Target, a bacterial JAB1/MPN/MOV34 metalloenzyme domain-containing protein: MKMEKAKIVKIPRFIYNRMLEHCYRKLEKRYYDYELQEQKAYGLLSGEVLDDESVLIKNIYPLYKNGRYEDKERMDKKMKEFAIPSETPLEKRGWVVDNKEMGVILSDCIKEDTEIVGAYHMHRVSWTTDILRDTPTTLDTELAKDSETIAVIISMVNPQKPIVRFFYEGLPDRELECNILEDR

Starting nanobody (VHH): EVQLVESGGGLVQPGGSLRLSCAASGFTFSFYNMYWVRQAPGKGLEWVSEIFYLAKRIKYADSVEGRFTISRDNAKNTLYLQMNSLRPEDTAVYYCAKDEEPGRLGPDRIISRGQGTLVTVSS

Predicted starting complex, target first:
């Protein structure tokens, strides 16, 4: 089964809640000492593609660092020498997974026989042209292009009524249905 | 340090087969997506195939799908390309390549490649 054919995301309640808890914690500025001190939340989801056109989420990996700025000079040099052509320049990308964090995540995925199937992030500021902020931006779509992953958009414009939506490769016209799995 | 050493290239008649190997060292092989790319004489680099770090997702260029098979052996730090039904247009230097970042997905990938191995398909 290919990810592009998936129509449903099956997500355990406790993982769904952990995405929201991560967002609330950052909005309330309740930061851990080892993370970036900013009101942004994002992370990775791992799981497996099932035969019934669904993706089962099995693990959640909140991210605490941004790798884009830790190695900028080396990355800029490499980009010039080896870059694969793209319309989205490196300097316009919003968040890059830190290599150490990715290593820990990949070790766990290998152990659990899962793969990275999604990434979530929070939208917090309402815009005149996008009041709810519950859909992917053009940048979200561009950054998820060719990833074969699900972009999870969490709108916290109204923190009392968060909106969580799932889009294949961040494409606004490729939304998946969310089935929350209750623990019973 | 990081090394990617390709082997297995050579001269083969159209319709023939070759198996390329890439010995990897200097990094945690199982964390990285791996690629075969090629460069025909006078042309730019062309993506041939990609295999994800868990080997559960594999991609091929349209021009080679059904004829070429990418695989990896994480225990031996080795990447393979089985090339069947070779055509003269497959003539190129074939490079083993890796992402610069572990588990990289999406666009704007920065890759590192080896020195390459020449494949010539000629009557």

The site included a target helix bearing M102, L106 and I110, a stretch from D113 to I116, and a loop around D146 and E148. It thus offered hydrophobic surface beside several acidic side chains. The binder's CDR1 lay against the helix, CDR2 met the acids with K56, R57 and K59, and CDR3 spread over the neighboring surface. Residues are numbered sequentially along each chain, not by an antibody scheme. All structures and effects on binding were computed by a predictive model rather than measured.

## Trial 1: F52→S and D108→L

With F52→S in CDR2 and D108→L in CDR3, the design was expected to be a far stronger binder than the start. F52 had lacked a stable partner, whereas the serine hydrogen-bonded to target E115. Position 108 gave up its packing against target M79 and found no lasting replacement. The new hydrogen bond is a plausible explanation, but neither substitution was tested alone. Both were carried forward in the current lead.

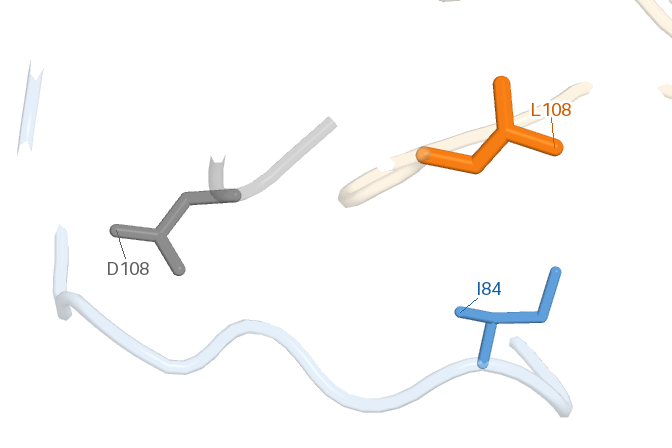
D108→L near target I84, with the old binder overlaid on the new pose, the old side chain gray, the new one orange and the target blue. These views use one predicted model apiece and draw its polar contacts as dashes; the text follows the consensus of the predictions, so the two can differ.

## Trial 2: R57→L and I110→V

The binder substitutions R57→L and I110→V were predicted to be tolerated, with no gain, and were not kept. R57 had formed a salt bridge with target E115 and hydrogen bonds to the backbone of I116 and E148. Leucine instead rested against target M3 and E115, perhaps making up for those bonds with nonpolar contact. In CDR3, the smaller valine retained target F82 but lost K78 and M79.

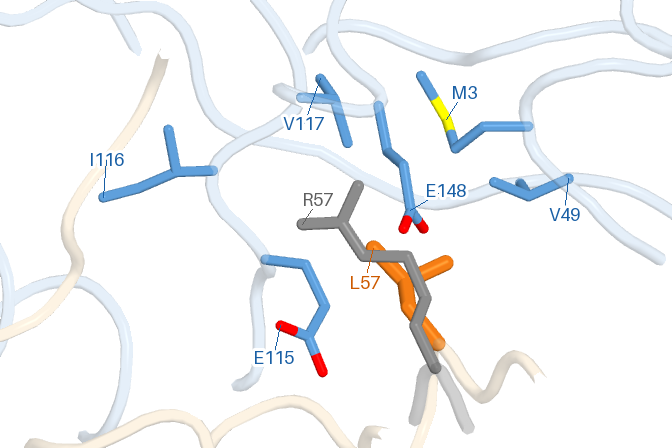
R57→L among target M3, V49, E115, I116 and E148.

## Trial 3: P107→R

P107→R in CDR3 left the design about level by the score, so the current lead stood. Proline had only grazed target K145. Arginine made a salt bridge with target E142, and its backbone bonded to those of L143 and K145. It also brought a positive charge close to K145, which may have offset the added contacts.

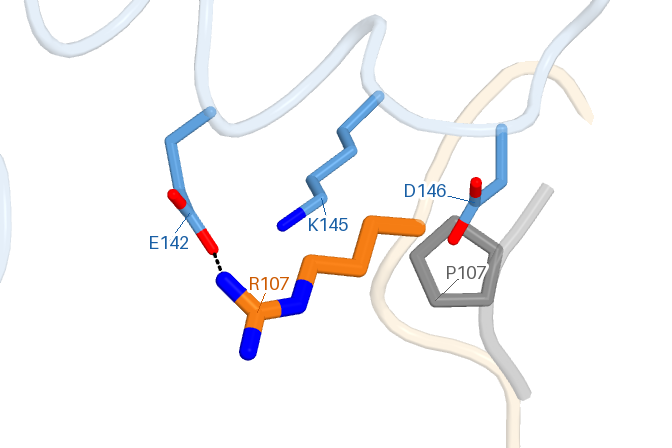
P107→R beside target E142, K145 and D146.

## Trial 4: E50→K and I111→Y

Combining E50→K with I111→Y gave an equally good predicted binder, and neither was retained. Lysine replaced a like-charge pairing with target E148 by a salt bridge and bonded to the backbone of D146. However, binder K59 lost its own bridge to E148, so one lysine may simply have displaced another. Position 111 stayed at the fringe of the interface.

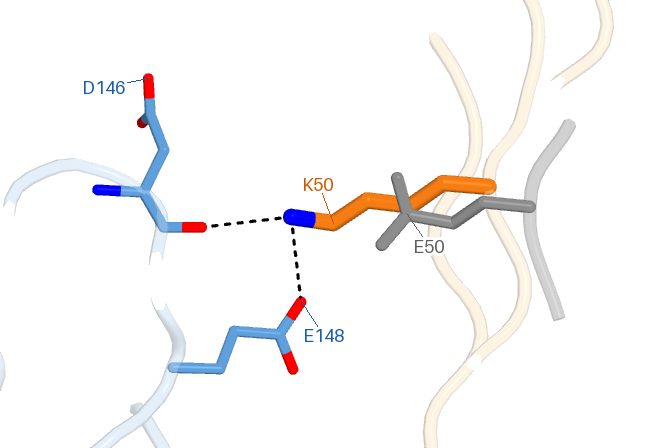
E50→K with target D146 and E148.

## Trial 5: S52→V

S52→V made the nanobody less likely to bind, by the model, than the current lead. Valine has no hydroxyl, so the hydrogen bond to target E115 disappeared. Nearby binder L54 also lost its backbone bond to E115 and its contact with target D113, suggesting that serine helped seat this part of CDR2.

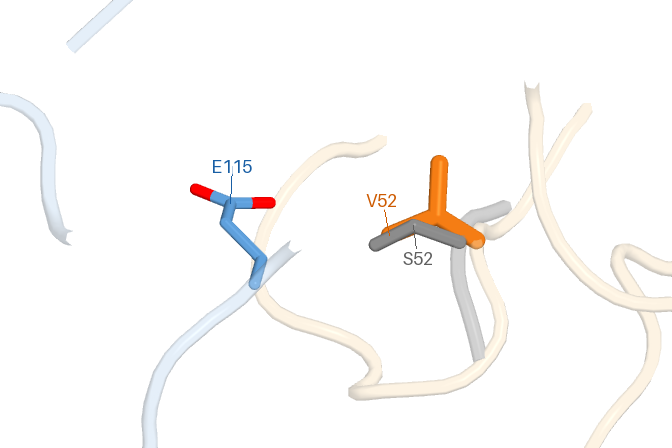
S52→V next to target E115.

## Trial 6: S52→D

S52→D was predicted to be severely damaging. A hydrogen-bond donor gave way to a carboxylate close to that of target E115, and repulsion probably added to the cost of the lost bond. Binder Y53 and L54 lost packing against target E115 and D113, respectively. A new salt bridge from binder R57 to target E148 did not compensate.

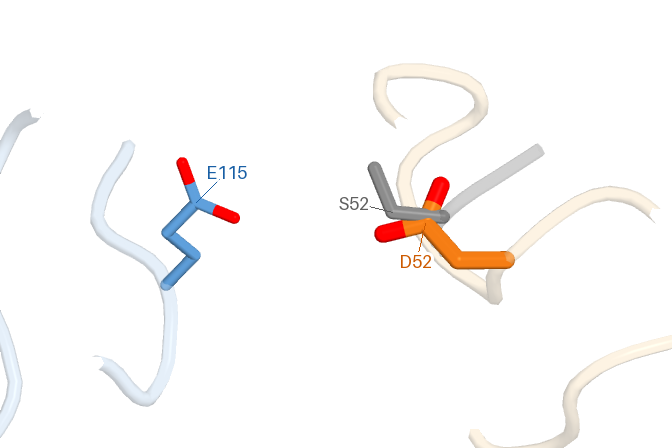
S52→D next to target E115.

## Trial 7: F31→L

In CDR1, F31→L produced a poorer predicted binder. The phenyl ring had covered G103, L106, S107 and I110 along one face of the target helix, while leucine reached only L106. Hydrophobicity alone was apparently insufficient where a broad, flat ring could span successive helical turns.

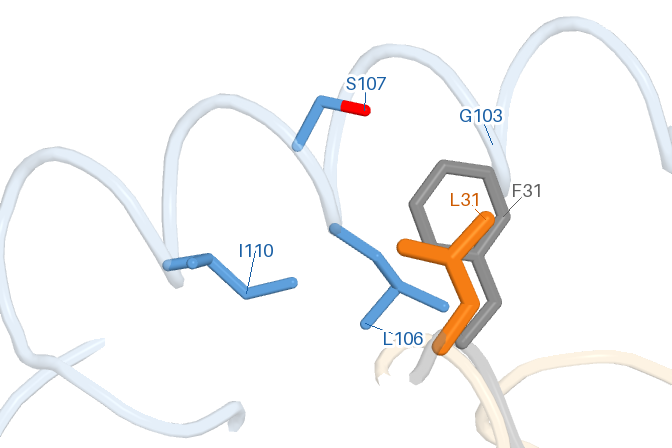
F31→L against target G103, L106, S107 and I110.

## Trial 8: N33→W

N33→W, also in CDR1, was predicted to be advantageous and became part of the current lead. Asparagine had made no persistent contact, but the much larger indole reached target E148 and lay against it. Elsewhere, binder L105 gained packing with target V97 and M102, and binder K59 formed a salt bridge with target E4, although binder K56 lost a backbone bond to target E115. The benefit may have come both from filling space and from these surrounding adjustments.

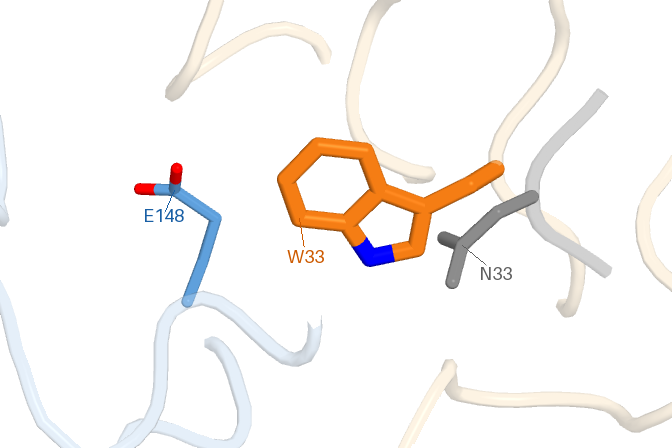
N33→W beside target E148.

## Trial 9: K56→I

The K56→I variant was inferior by the score to the current lead, which now carried W33. Lysine had engaged target D113 through a salt bridge, packing and a hydrogen bond to its backbone. Isoleucine touched target V49 and E115 but left D113 unattended. Nonpolar contact seemed a poor exchange for charge pairing at this acidic spot.

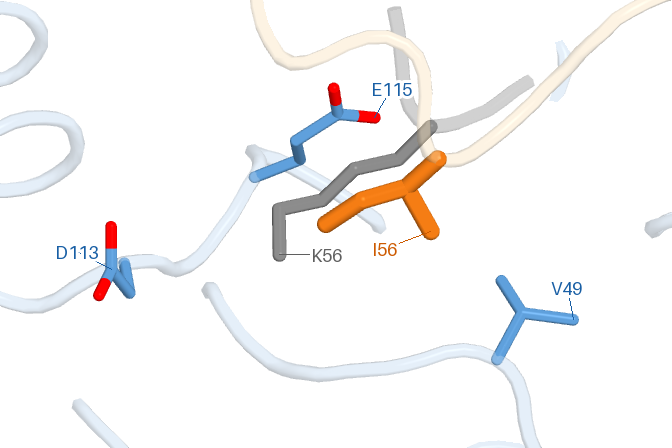
K56→I with target V49, D113 and E115.

## Trial 10: S52→R

With S52→R, the design was expected to be a much weaker binder. Arginine did form a salt bridge with target E115 and a hydrogen bond to the backbone of S147. Yet binder W33 came away from target E148, binder L54 lost its backbone bond to target E115, and binder K56 stopped packing against target D113. The long side chain probably crowded its neighbors despite its complementary charge.

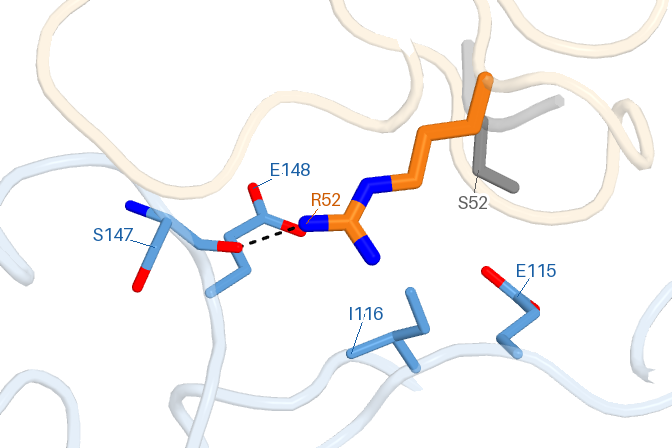
S52→R among target E115, I116, S147 and E148.

## Trial 11: R104→N

R104→N in CDR3 was predicted to be damaging. Asparagine preserved the hydrogen bond to the backbone of target D146 and added both a bond and packing with S147, so the local contacts did not explain the result. One possible cost was that neighboring binder L105 lost touch with target V97.

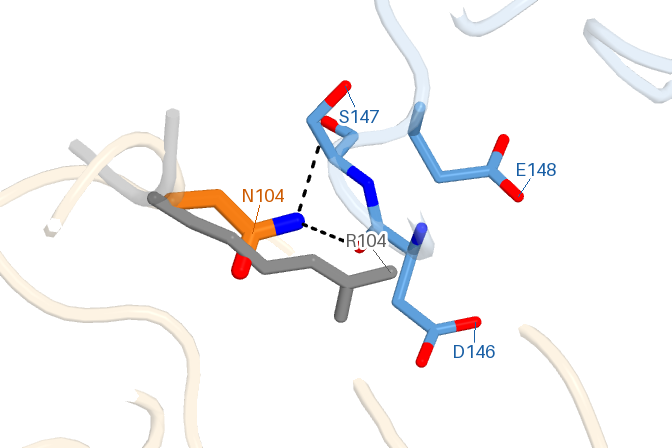
R104→N near target D146, S147 and E148.

## Trial 12: P107→L

After P107→L, the nanobody was about as likely to bind as before, by the model, and proline stayed. Both side chains sat against target L143. The pose shifted, bringing binder L108 onto target K78 while separating binder L105 from target V97, among other exchanges that seemed to balance out.

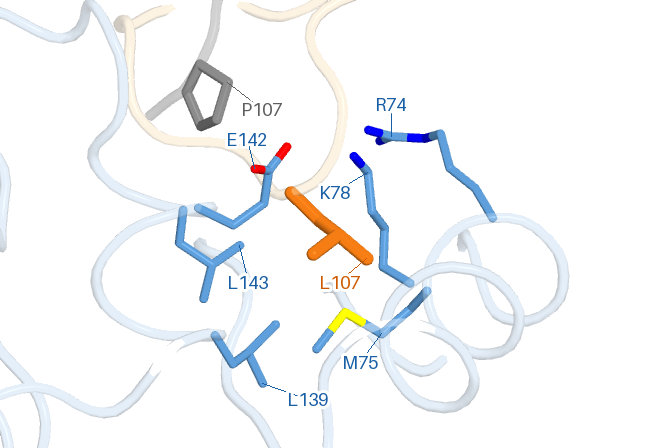
P107→L near target M75, K78, E142 and L143, with the old binder overlaid on the new pose.

## Trial 13: R57→Y

R57→Y yielded a poorer predicted binder. Tyrosine packed against target E148 and hydrogen-bonded to it, but gave up arginine's salt bridge with E115 and its bond to the I116 backbone. Binder K59 also lost its bridge to target E4. Since leucine had been tolerated here in an earlier pair, lost charge may not be the whole cause, and the rigid ring may have fitted less well.

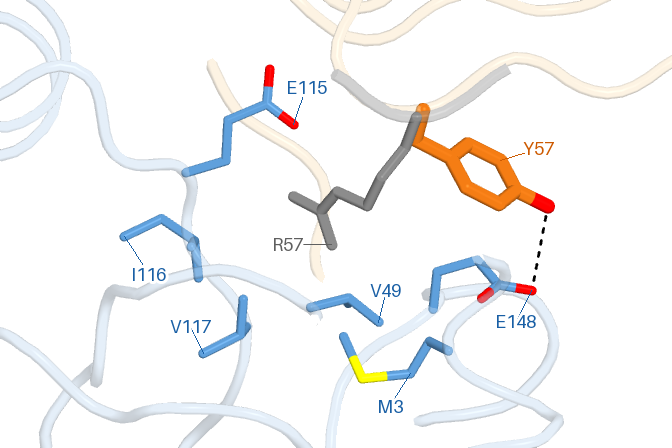
R57→Y among target M3, V49, E115, I116 and E148.

## Trial 14: A55→G

The A55→G variant was superior by the score and took over as the current lead. Alanine and glycine alike only brushed target E115, so direct contact did not account for the gain. Binder S30 picked up target I110 and binder R104 settled against target S147, while binder L54 left target I110 and binder Y53 lost its bond to the target I116 backbone. Glycine permits backbone angles that are difficult for alanine, which may have let CDR2 sit more comfortably.

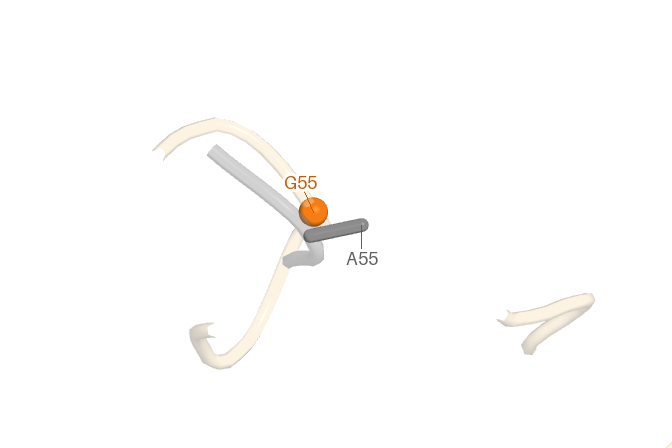
A55→G, with no target residue close enough to be drawn.

## Trial 15: L54→N

L54→N left the design far less likely to bind, by the model. Leucine had packed against target D113 and E115 and made a backbone hydrogen bond to E115, whereas asparagine merely skimmed T114 and E115. The pose moved, and binder S52 and K56 lost contacts with E115 too. Leucine's nonpolar bulk may have helped hold the whole loop in register.

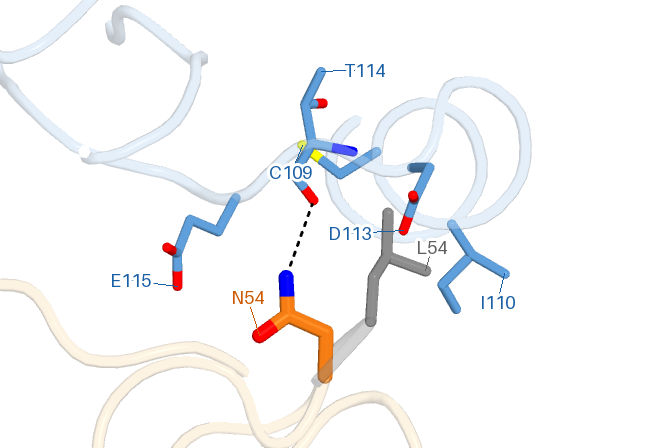
L54→N beside target I110, D113, T114 and E115.

## Trial 16: K56→N and K59→Y

Together, K56→N and K59→Y were predicted to be damaging. N56 kept contact with target E115 but none with D113. Y59 traded salt bridges to target E4 and E148 for packing against K2 and E148 and hydrogen bonds to E148 and the M3 backbone. Removing two positive charges from this acidic site was a likely cause, though their shares could not be separated.

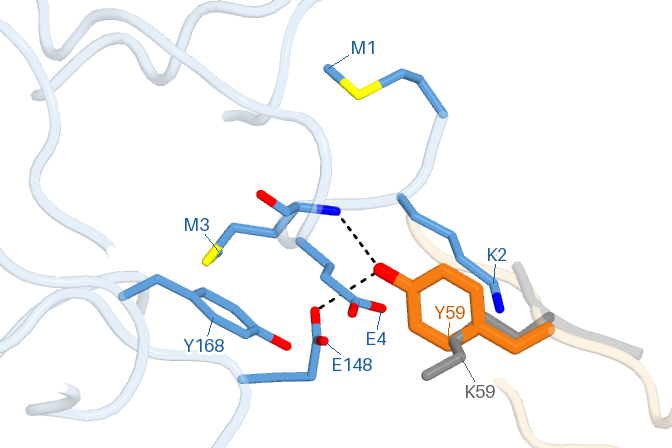
K59→Y among target K2, M3, E4 and E148.

## Trial 17: L54→I

L54→I gave a much poorer predicted binder. Isoleucine kept leucine's contacts with target D113 and E115 and added T114, so its own contacts did not explain the large drop. Farther away, binder S30, W33 and R104 lost their packing with target I110, E148 and S147, respectively. Branching next to the backbone may have altered how the loops lay on the target.

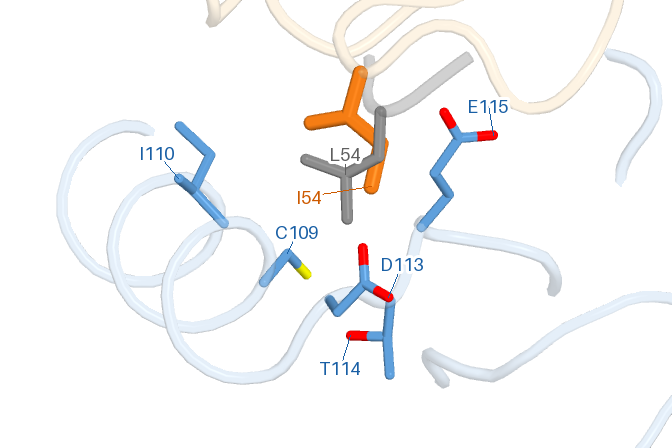
L54→I beside target I110, D113, T114 and E115.

## Trial 18: S30→I and S52→Y

The pairing of S30→I and S52→Y was markedly inferior by the score. Position 30 touched target I110 with either side chain. Tyrosine leaned on target E115 without reproducing serine's hydrogen bond, and binder L54 lost its backbone bond to that residue. The other variants at position 52 make tyrosine the likelier cause, although this trial did not isolate it.

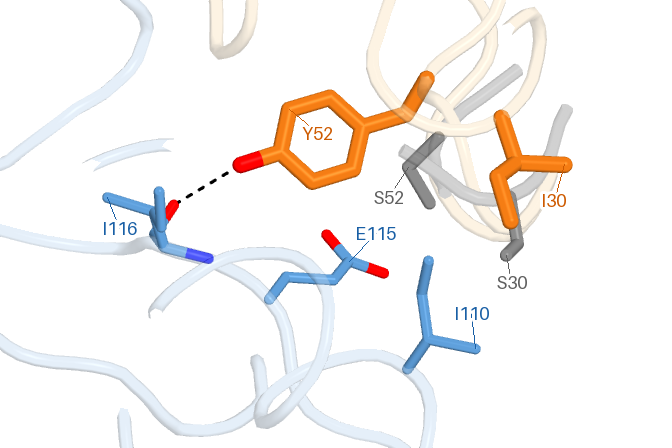
S52→Y and S30→I with target I110, E115 and I116.

## The resulting design

The best design of the series combined F52→S, D108→L, N33→W and A55→G. It had a confidently modelled interface and was expected to be a far stronger binder than the start.

Its sequence: EVQLVESGGGLVQPGGSLRLSCAASGFTFSFYWMYWVRQAPGKGLEWVSEISYLGKRIKYADSVEGRFTISRDNAKNTLYLQMNSLRPEDTAVYYCAKDEEPGRLGPLRIISRGQGTLVTVSS

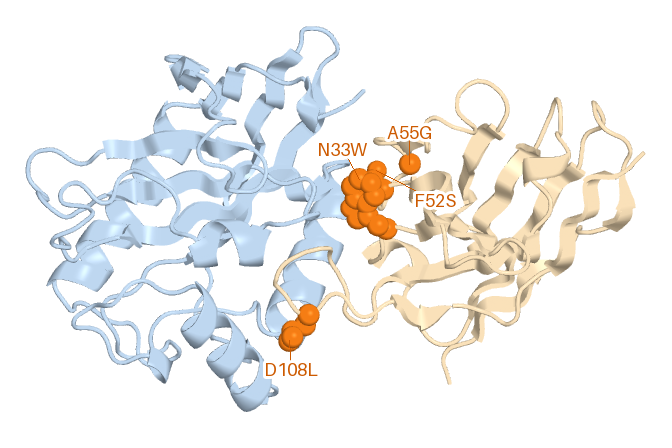
The whole final complex, with the target pale blue, the binder pale orange and the side chains that differ from the start as orange spheres.

The predictions favored a CDR2 closely fitted around target E115. Binder position 52 did best with serine, a small, neutral hydrogen-bond donor, position 54 with leucine, and position 55 with glycine. Around that core, binder K56, R57 and K59 paired with the target acids D113, E115, E4 and E148. Lysine was preferred at 56, whereas the evidence for needing a charge at 57 or 59 was less clear.

In CDR1 the predictions favored aromatic rings, with F31 across the target helix and W33 against target E148. In CDR3, P102 and L105 supplied hydrophobic contact around target M102, arginine was preferred to asparagine at 104, and position 107 accepted quite different side chains without benefit.

The changes to avoid, by the model, were an acidic, branched or bulky residue at binder position 52, asparagine or even isoleucine at 54, leucine at 31, tyrosine at 57, and loss of the lysine at 56. An added salt bridge or hydrogen bond was often no help when neighboring contacts were lost along the way.